# Side-chain swaps in a nanobody against a Kineococcus cupin

The starting design was a nanobody modelled against a Cupin 2 conserved barrel domain protein from Kineococcus, with its CDR3 lying along one of the target's strands. All structures and binding effects here are predictions, and experiments might show something different.

Target sequence: MGTGRARPAQEFAEPAGPWVPAPAPARGVWNRVLGGEGDDAALLQRYEPGGTSGTEVLRHEHWEEVYVLSGALTDLTSGVVATAGTYAFRPPGMPHGPYRSEGGWEALVTTCPAAATTRPAAAD

Starting nanobody: QVQLVESGGGLVQAGGSLRLSCAASGSISGPFIMGWYRQAPGKERELVAAITSDDITAYADSVKGRFTISRDNAKNTVYLQMNSLKPEDTAVYYCNFRPMRVNVPPSEIDSYWGKGTPVTVSS

Co-folded model of the target and the binder:
Amino acid sequence: MGTGRARPAQEFAEPAGPWVPAPAPARGVWNRVLGGEGDDAALLQRYEPGGTSGTEVLRHEHWEEVYVLSGALTDLTSGVVATAGTYAFRPPGMPHGPYRSEGGWEALVTTCPAAATTRPAAAD
Amino acid sequence: QVQLVESGGGLVQAGGSLRLSCAASGSISGPFIMGWYRQAPGKERELVAAITSDDITAYADSVKGRFTISRDNAKNTVYLQMNSLKPEDTAVYYCNFRPMRVNVPPSEIDSYWGKGTPVTVSS
């Protein structure tokens, strides 16, 4: 049947993969893939103290969810400061950020390809 | 309450420059973000540039390298230097002030807007 991308099942285990720096222009931002790849993945994202996504507003062509695990992240456009226990859901193309963390920040991030889901778009 | 007074808009030829100013007054305390948004006819209002009370800046892709946002700490004034202007930069430009707030939705953060200053870039 469908052979797009199958994501293998995973059980409880400590993450084994490396922390990989996020692409420029981000500085002090790291990703660690927990499962999947590309725009169909779950990963940990970490901002070092002083970490930044850069100076431009971000837009992704995938669905994105974020659950904050620790620290504080400032959205320089909205004024929101996001700390542990908060959640964001972003449809493809949604503008957000840019971000900075003065003290460090970590979150679980999941992504899903735009064509792979019927999730609602951003508010009409 | 925060009041915003804008100036510097007008008519300019493509390739030219303008400098917008926005002076903020009133009850200003704690961390905040000021910025410039623009709205062209038939389009949504969009962020052009923002600057925090700690001088961290952000720019929309369409203006990066051409526009510079800056702030005068002593006067609570924000400037937008617009160079290499193009006809697609034609819009009404609005100054915005927004406090920084922890763990609230953006819709719950009070926002203060200027009246807008028109910018027309002729070809």

Numbering is sequential along each chain, with no antibody scheme. In CDR3, Arg101 and Asn103 made backbone hydrogen bonds with target Gly79 and Val81, while binder Arg98, Met100, Val102, Pro106 and Ile109 packed around that stretch. Ile33 of CDR1 and Ile56 of CDR2 rested on target Leu76. Farther along, binder Tyr59 paired its backbone with target Thr55, and framework Lys64 formed a salt bridge with target Glu56.

Each design was built on, and compared with, the best one so far, called the template.

## A58F/Y59H/P99Y/M100N

The four swaps A58F/Y59H/P99Y/M100N were predicted to destabilize the complex severely. Binder Met100 had lain against target Thr74, Gly79 and Val81, and a short, polar asparagine may cover that surface poorly. No reliable pose emerged, however, and the damage could not be assigned to one swap.

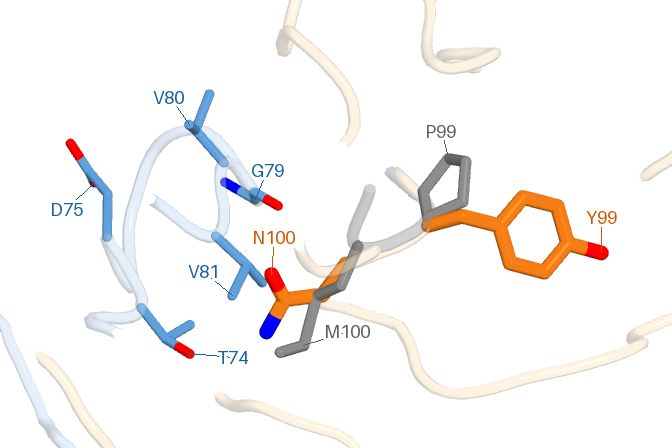
M100N and P99Y overlaid on the earlier pose near target Thr74, Gly79 and Val81, with old side chains gray, new ones orange and target residues blue. Each close-up shows one of several predicted models, with close polar atoms joined by dashes; the discussion ignores those that don't recur across predictions.

## I56Y/R101N/V104T/P106G

I56Y/R101N/V104T/P106G was predicted to impair binding greatly, and the model could not place this nanobody with confidence. Binder Pro106 had sat against target Ser78 and Val80. Glycine could remove that contact and loosen the loop, though the other swaps may have contributed.

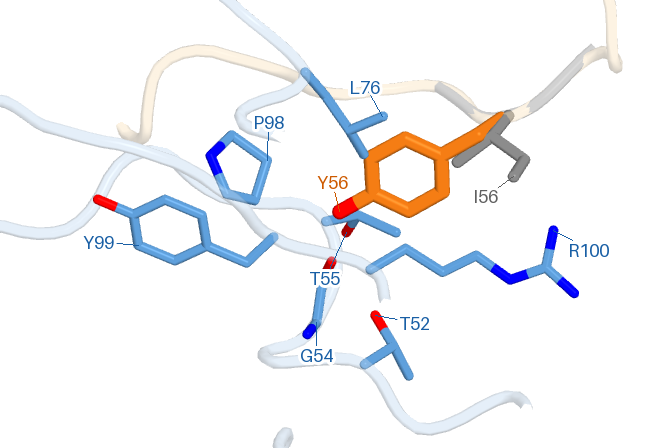
I56Y overlaid on the earlier pose, near target Thr52, Leu76 and Arg100.

## R98K

R98K was predicted to improve binding, and this design became the template. The binder's arginine had simply leaned on target Ser78. Lysine hydrogen-bonded to the backbone of target Leu76 and Thr77 and packed along Thr77, Ser78 and Gly79. Its compact ammonium group probably fitted the carbonyls of this loop better than the broad guanidinium had.

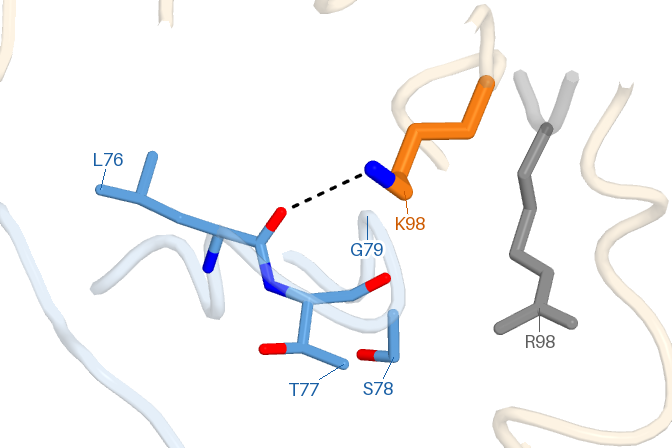
R98K beside target Leu76, Thr77, Ser78 and Gly79.

## I109K

The prediction for I109K was deleterious. Binder Ile109 had covered target Gly79 and Val80, whereas lysine found no lasting partner. Binder Lys98 and Met100 also lost some packing, and gains around target Leu76, Thr77 and Gly79 apparently did not compensate. A charged side chain seems a poor match for this nonpolar spot.

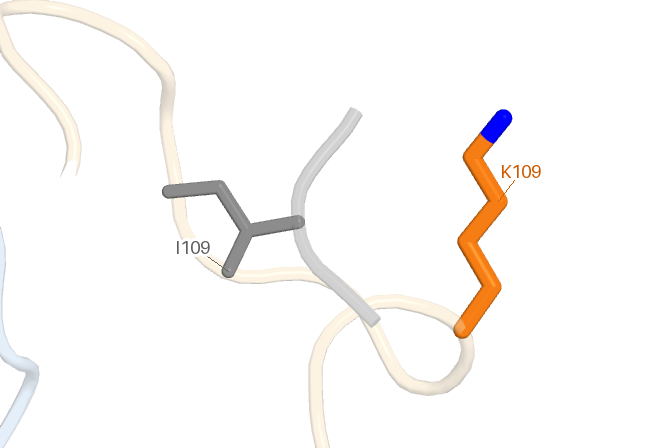
I109K, with the old binder overlaid on the new pose and no target residue near enough to draw.

## R101W

On its own, R101W was predicted to destabilize the complex greatly. Binder Arg101 had bonded to target Gly79 and Val81 through its backbone, so those contacts do not directly explain a side-chain effect. A bulky indole might obstruct the strand pairing, but there was no trustworthy pose in which to check.

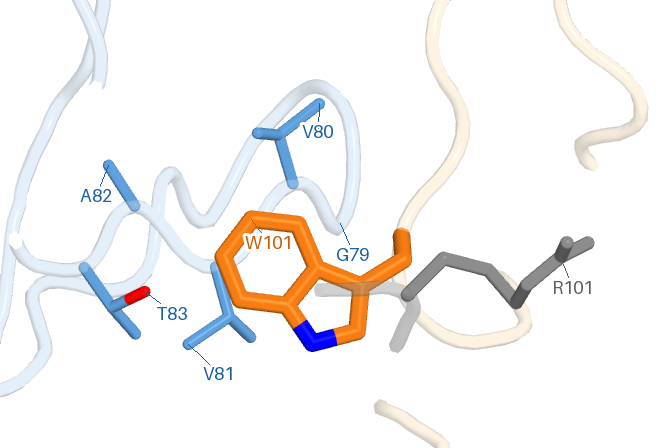
R101W overlaid on the earlier pose, along target Gly79 to Thr83.

## A58P

A58P was predicted to be beneficial and joined R98K in the template. Binder Ala58 had only grazed target Thr55 and Leu76, while proline packed against Leu76. The ring offers more nonpolar surface and may also stiffen CDR2. A close approach of like charges, binder Asp54 and target Glu102, disappeared as well.

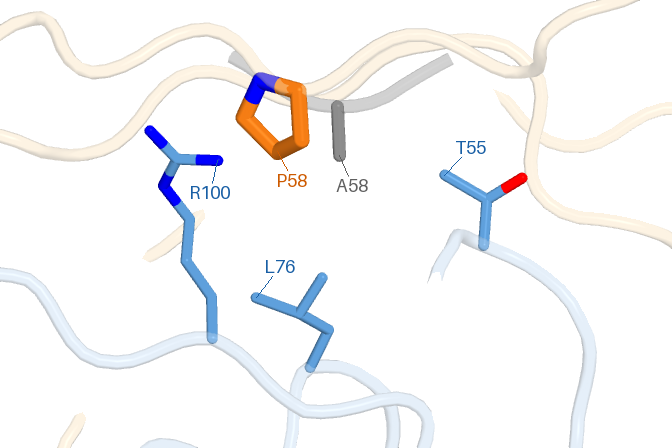
A58P with target Thr55, Leu76 and Arg100.

## Y59V/K98Y/P99A/P105V

Together, Y59V/K98Y/P99A/P105V were predicted to impair binding severely, leaving no dependable pose. Three of the replaced residues had hardly touched the target, but binder Lys98 had gripped the target from Leu76 to Gly79. Losing it is a plausible cause, as is removing two prolines from CDR3.

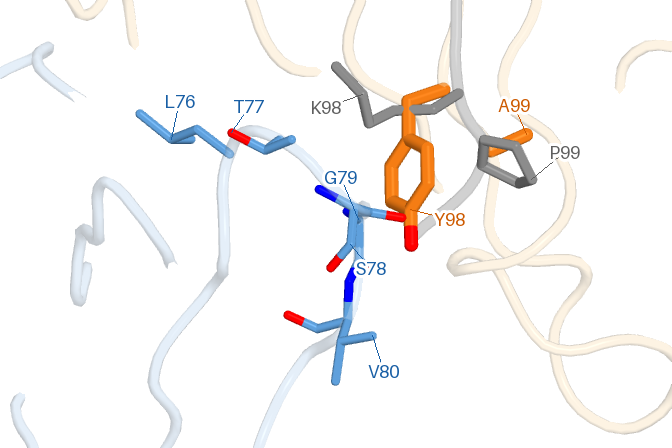
K98Y and P99A overlaid on the earlier pose, beside target Leu76 to Val80.

## I33K

The single swap I33K was predicted to be strongly deleterious. Binder Ile33 had made a hydrophobic contact with target Leu76. The new pose was uncertain, but burying a charge against that leucine would probably be costly.

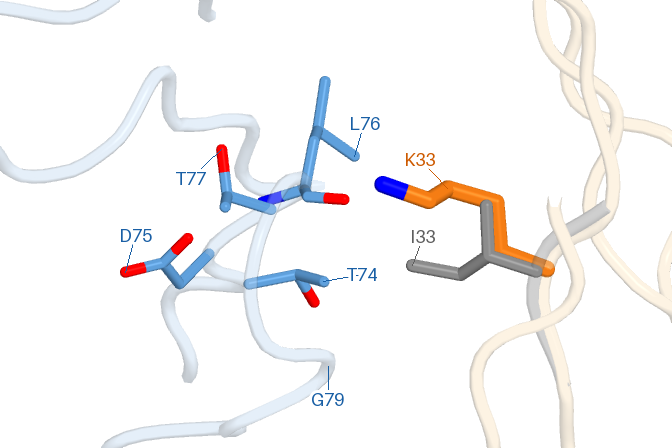
I33K overlaid on the earlier pose, near target Asp75, Leu76 and Thr77.

## Y59S

With Y59S, the complex was predicted to be greatly destabilized. In this template binder Tyr59 only brushed target Thr55, and serine did the same. Binder Asp54 moved back near target Glu102, but the contacts hardly explain so large an effect. The aromatic ring may support the nanobody's own structure.

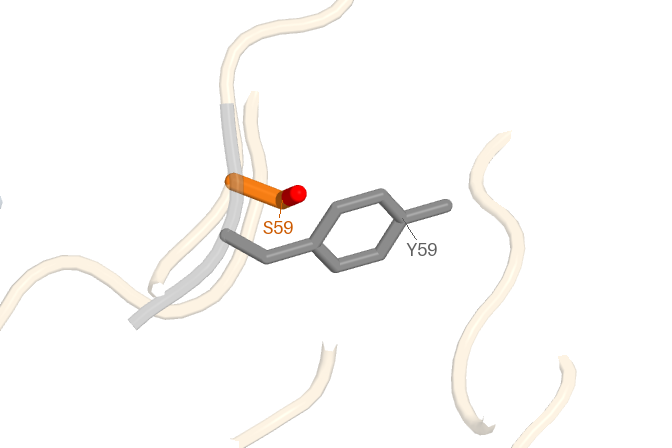
Y59S, with no target residue near enough to draw.

## I56H

I56H was predicted to impair binding. Binder Ile56 had packed against target Arg100 and Glu102, while histidine kept only Arg100 and added a hydrogen bond to it. Meanwhile binder Asp54 approached target Glu102, and binder Leu47 and Lys98 lost packing on target Thr55 and Leu76, respectively. The new bond apparently did not repay these losses.

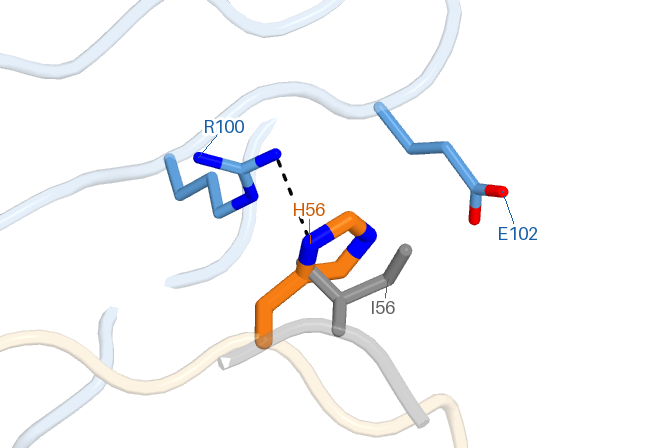
I56H beside target Arg100 and Glu102.

## I33V/I56L/P106S/I109V

The combination I33V/I56L/P106S/I109V was predicted to be highly deleterious. The pose shifted: binder Val33 and Leu56 both met target Leu76, but binder Ser106 and Val109 barely reached target Ser78 and Val80. A salt bridge from binder Glu44 to target Arg59 was also lost. Smaller CDR3 side chains may have let the interface slide, though no swap was isolated.

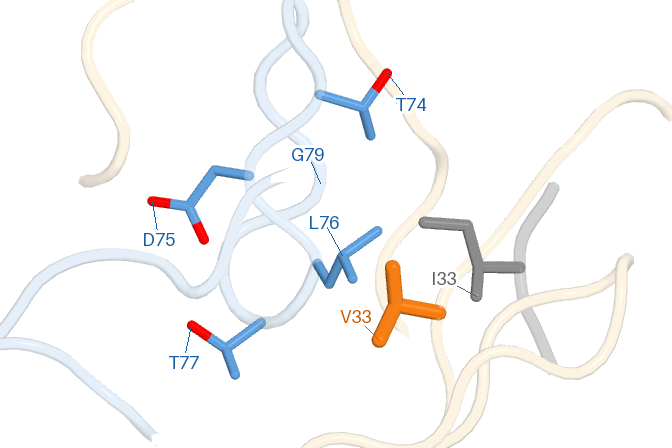
I33V near target Leu76 and Thr77.

## I56Y/R101V/V102W/S111N

I56Y/R101V/V102W/S111N was predicted to stabilize the complex, and all four swaps entered the template. Binder Tyr56 stayed against target Arg100 and hydrogen-bonded to target Thr52. Binder Asp54 gained a salt bridge with that arginine, despite again lying near target Glu102.

In CDR3, Val101 kept the backbone pairing, consistent with valine's preference for strands. Trp102 packed on target Val81 as its predecessor had, and binder Asn111 just reached target Thr77. The credit belongs to the set, since I56Y had earlier appeared in a design that fared badly.

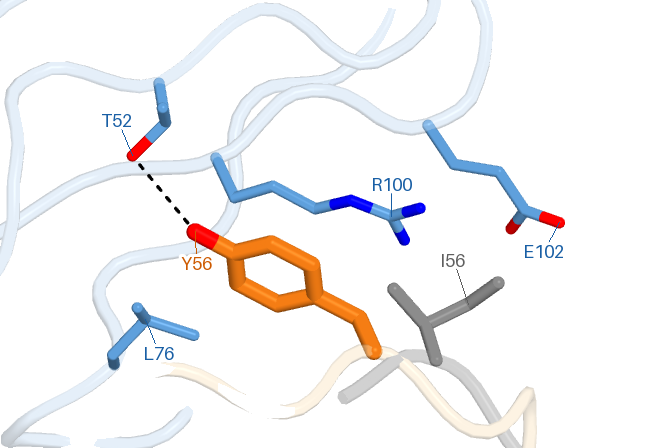
I56Y among target Thr52, Leu76, Arg100 and Glu102.

## I109A

Binding was predicted to be impaired by I109A. Alanine only skimmed target Ser78 and Val80, where binder Ile109 had packed against target Gly79 and Val80. A new contact from binder Val101 to Val80 did not rescue it. Taken with I109K, this suggests the position needs both reach and nonpolar character.

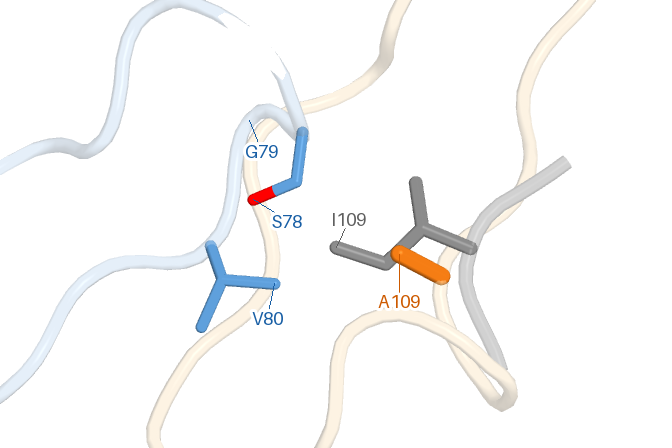
I109A beside target Ser78, Gly79 and Val80.

## W102G

W102G was predicted to destabilize the complex sharply. Packing on target Val81 all but vanished, and binder Lys98 lost its hydrogen bond to the backbone of target Leu76. Glycine probably both uncovered the valine and made the paired strand more flexible.

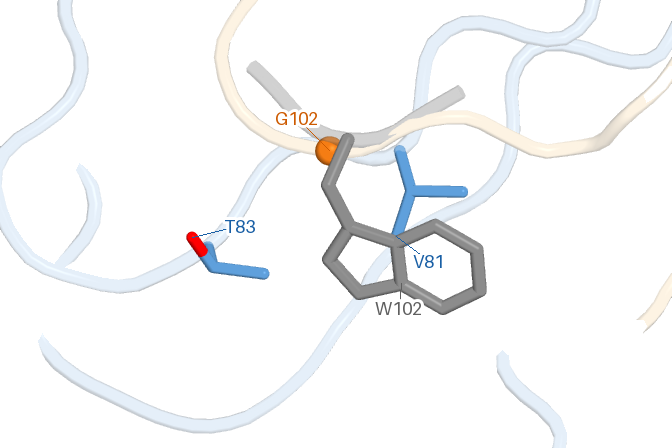
W102G with target Val81 and Thr83.

## I33R/D54V/P106F/I109P

For I33R/D54V/P106F/I109P, the predicted effect was severely deleterious, with no credible pose. The swaps replaced the binder's partners for target Leu76 and Val80 and removed the acid paired with target Arg100. Arginine at binder position 33 echoes I33K, but any of the four could have mattered.

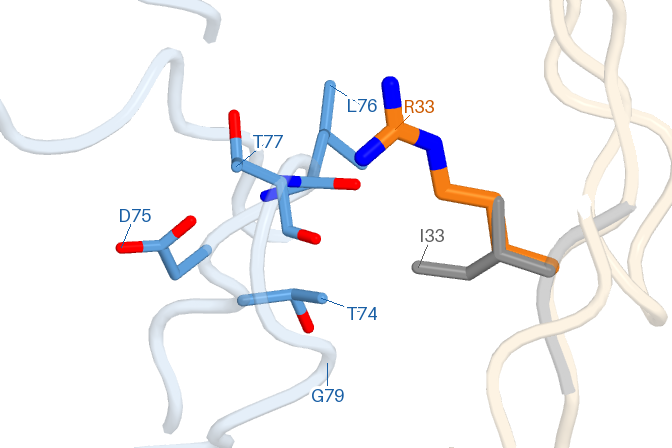
I33R overlaid on the earlier pose, near target Asp75, Leu76 and Thr77.

## The final design and what the target favors

The best design carried I56Y/A58P/R98K/R101V/V102W/S111N. It was predicted to bind far better than the start, with a confidently modelled interface.

Final nanobody: QVQLVESGGGLVQAGGSLRLSCAASGSISGPFIMGWYRQAPGKERELVAAITSDDYTPYADSVKGRFTISRDNAKNTVYLQMNSLKPEDTAVYYCNFKPMVWNVPPSEIDNYWGKGTPVTVSS

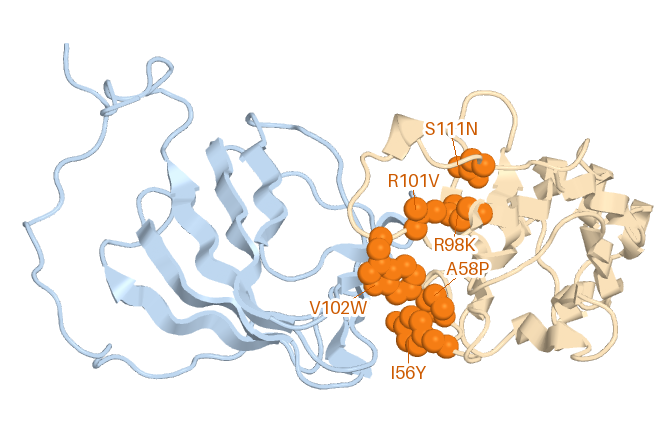
The whole final complex, with the target pale blue, the binder pale orange and side chains that differ from the start as orange spheres.

The predictions favor a CDR3 whose backbone, at positions 101 and 103, pairs with target Gly79 and Val81. Nonpolar side chains flank that pairing: binder Met100 and Trp102 over target Val81, and binder Pro106 and Ile109 over target Val80. Lysine at binder position 98 suits the backbone of the adjoining target loop, while binder Ile33 and Pro58 suit the neighbourhood of target Leu76. Binder Tyr59 is worth keeping despite its modest contact. Binder Tyr56 and Asp54 offer polar partners to target Thr52 and Arg100, though their individual value was not established.

The predictions argue against lysine at binder positions 33 and 109, alanine at 109, glycine at 102, tryptophan at 101, serine at 59 and histidine at 56. They favor a new hydrogen bond when the surrounding packing is largely preserved.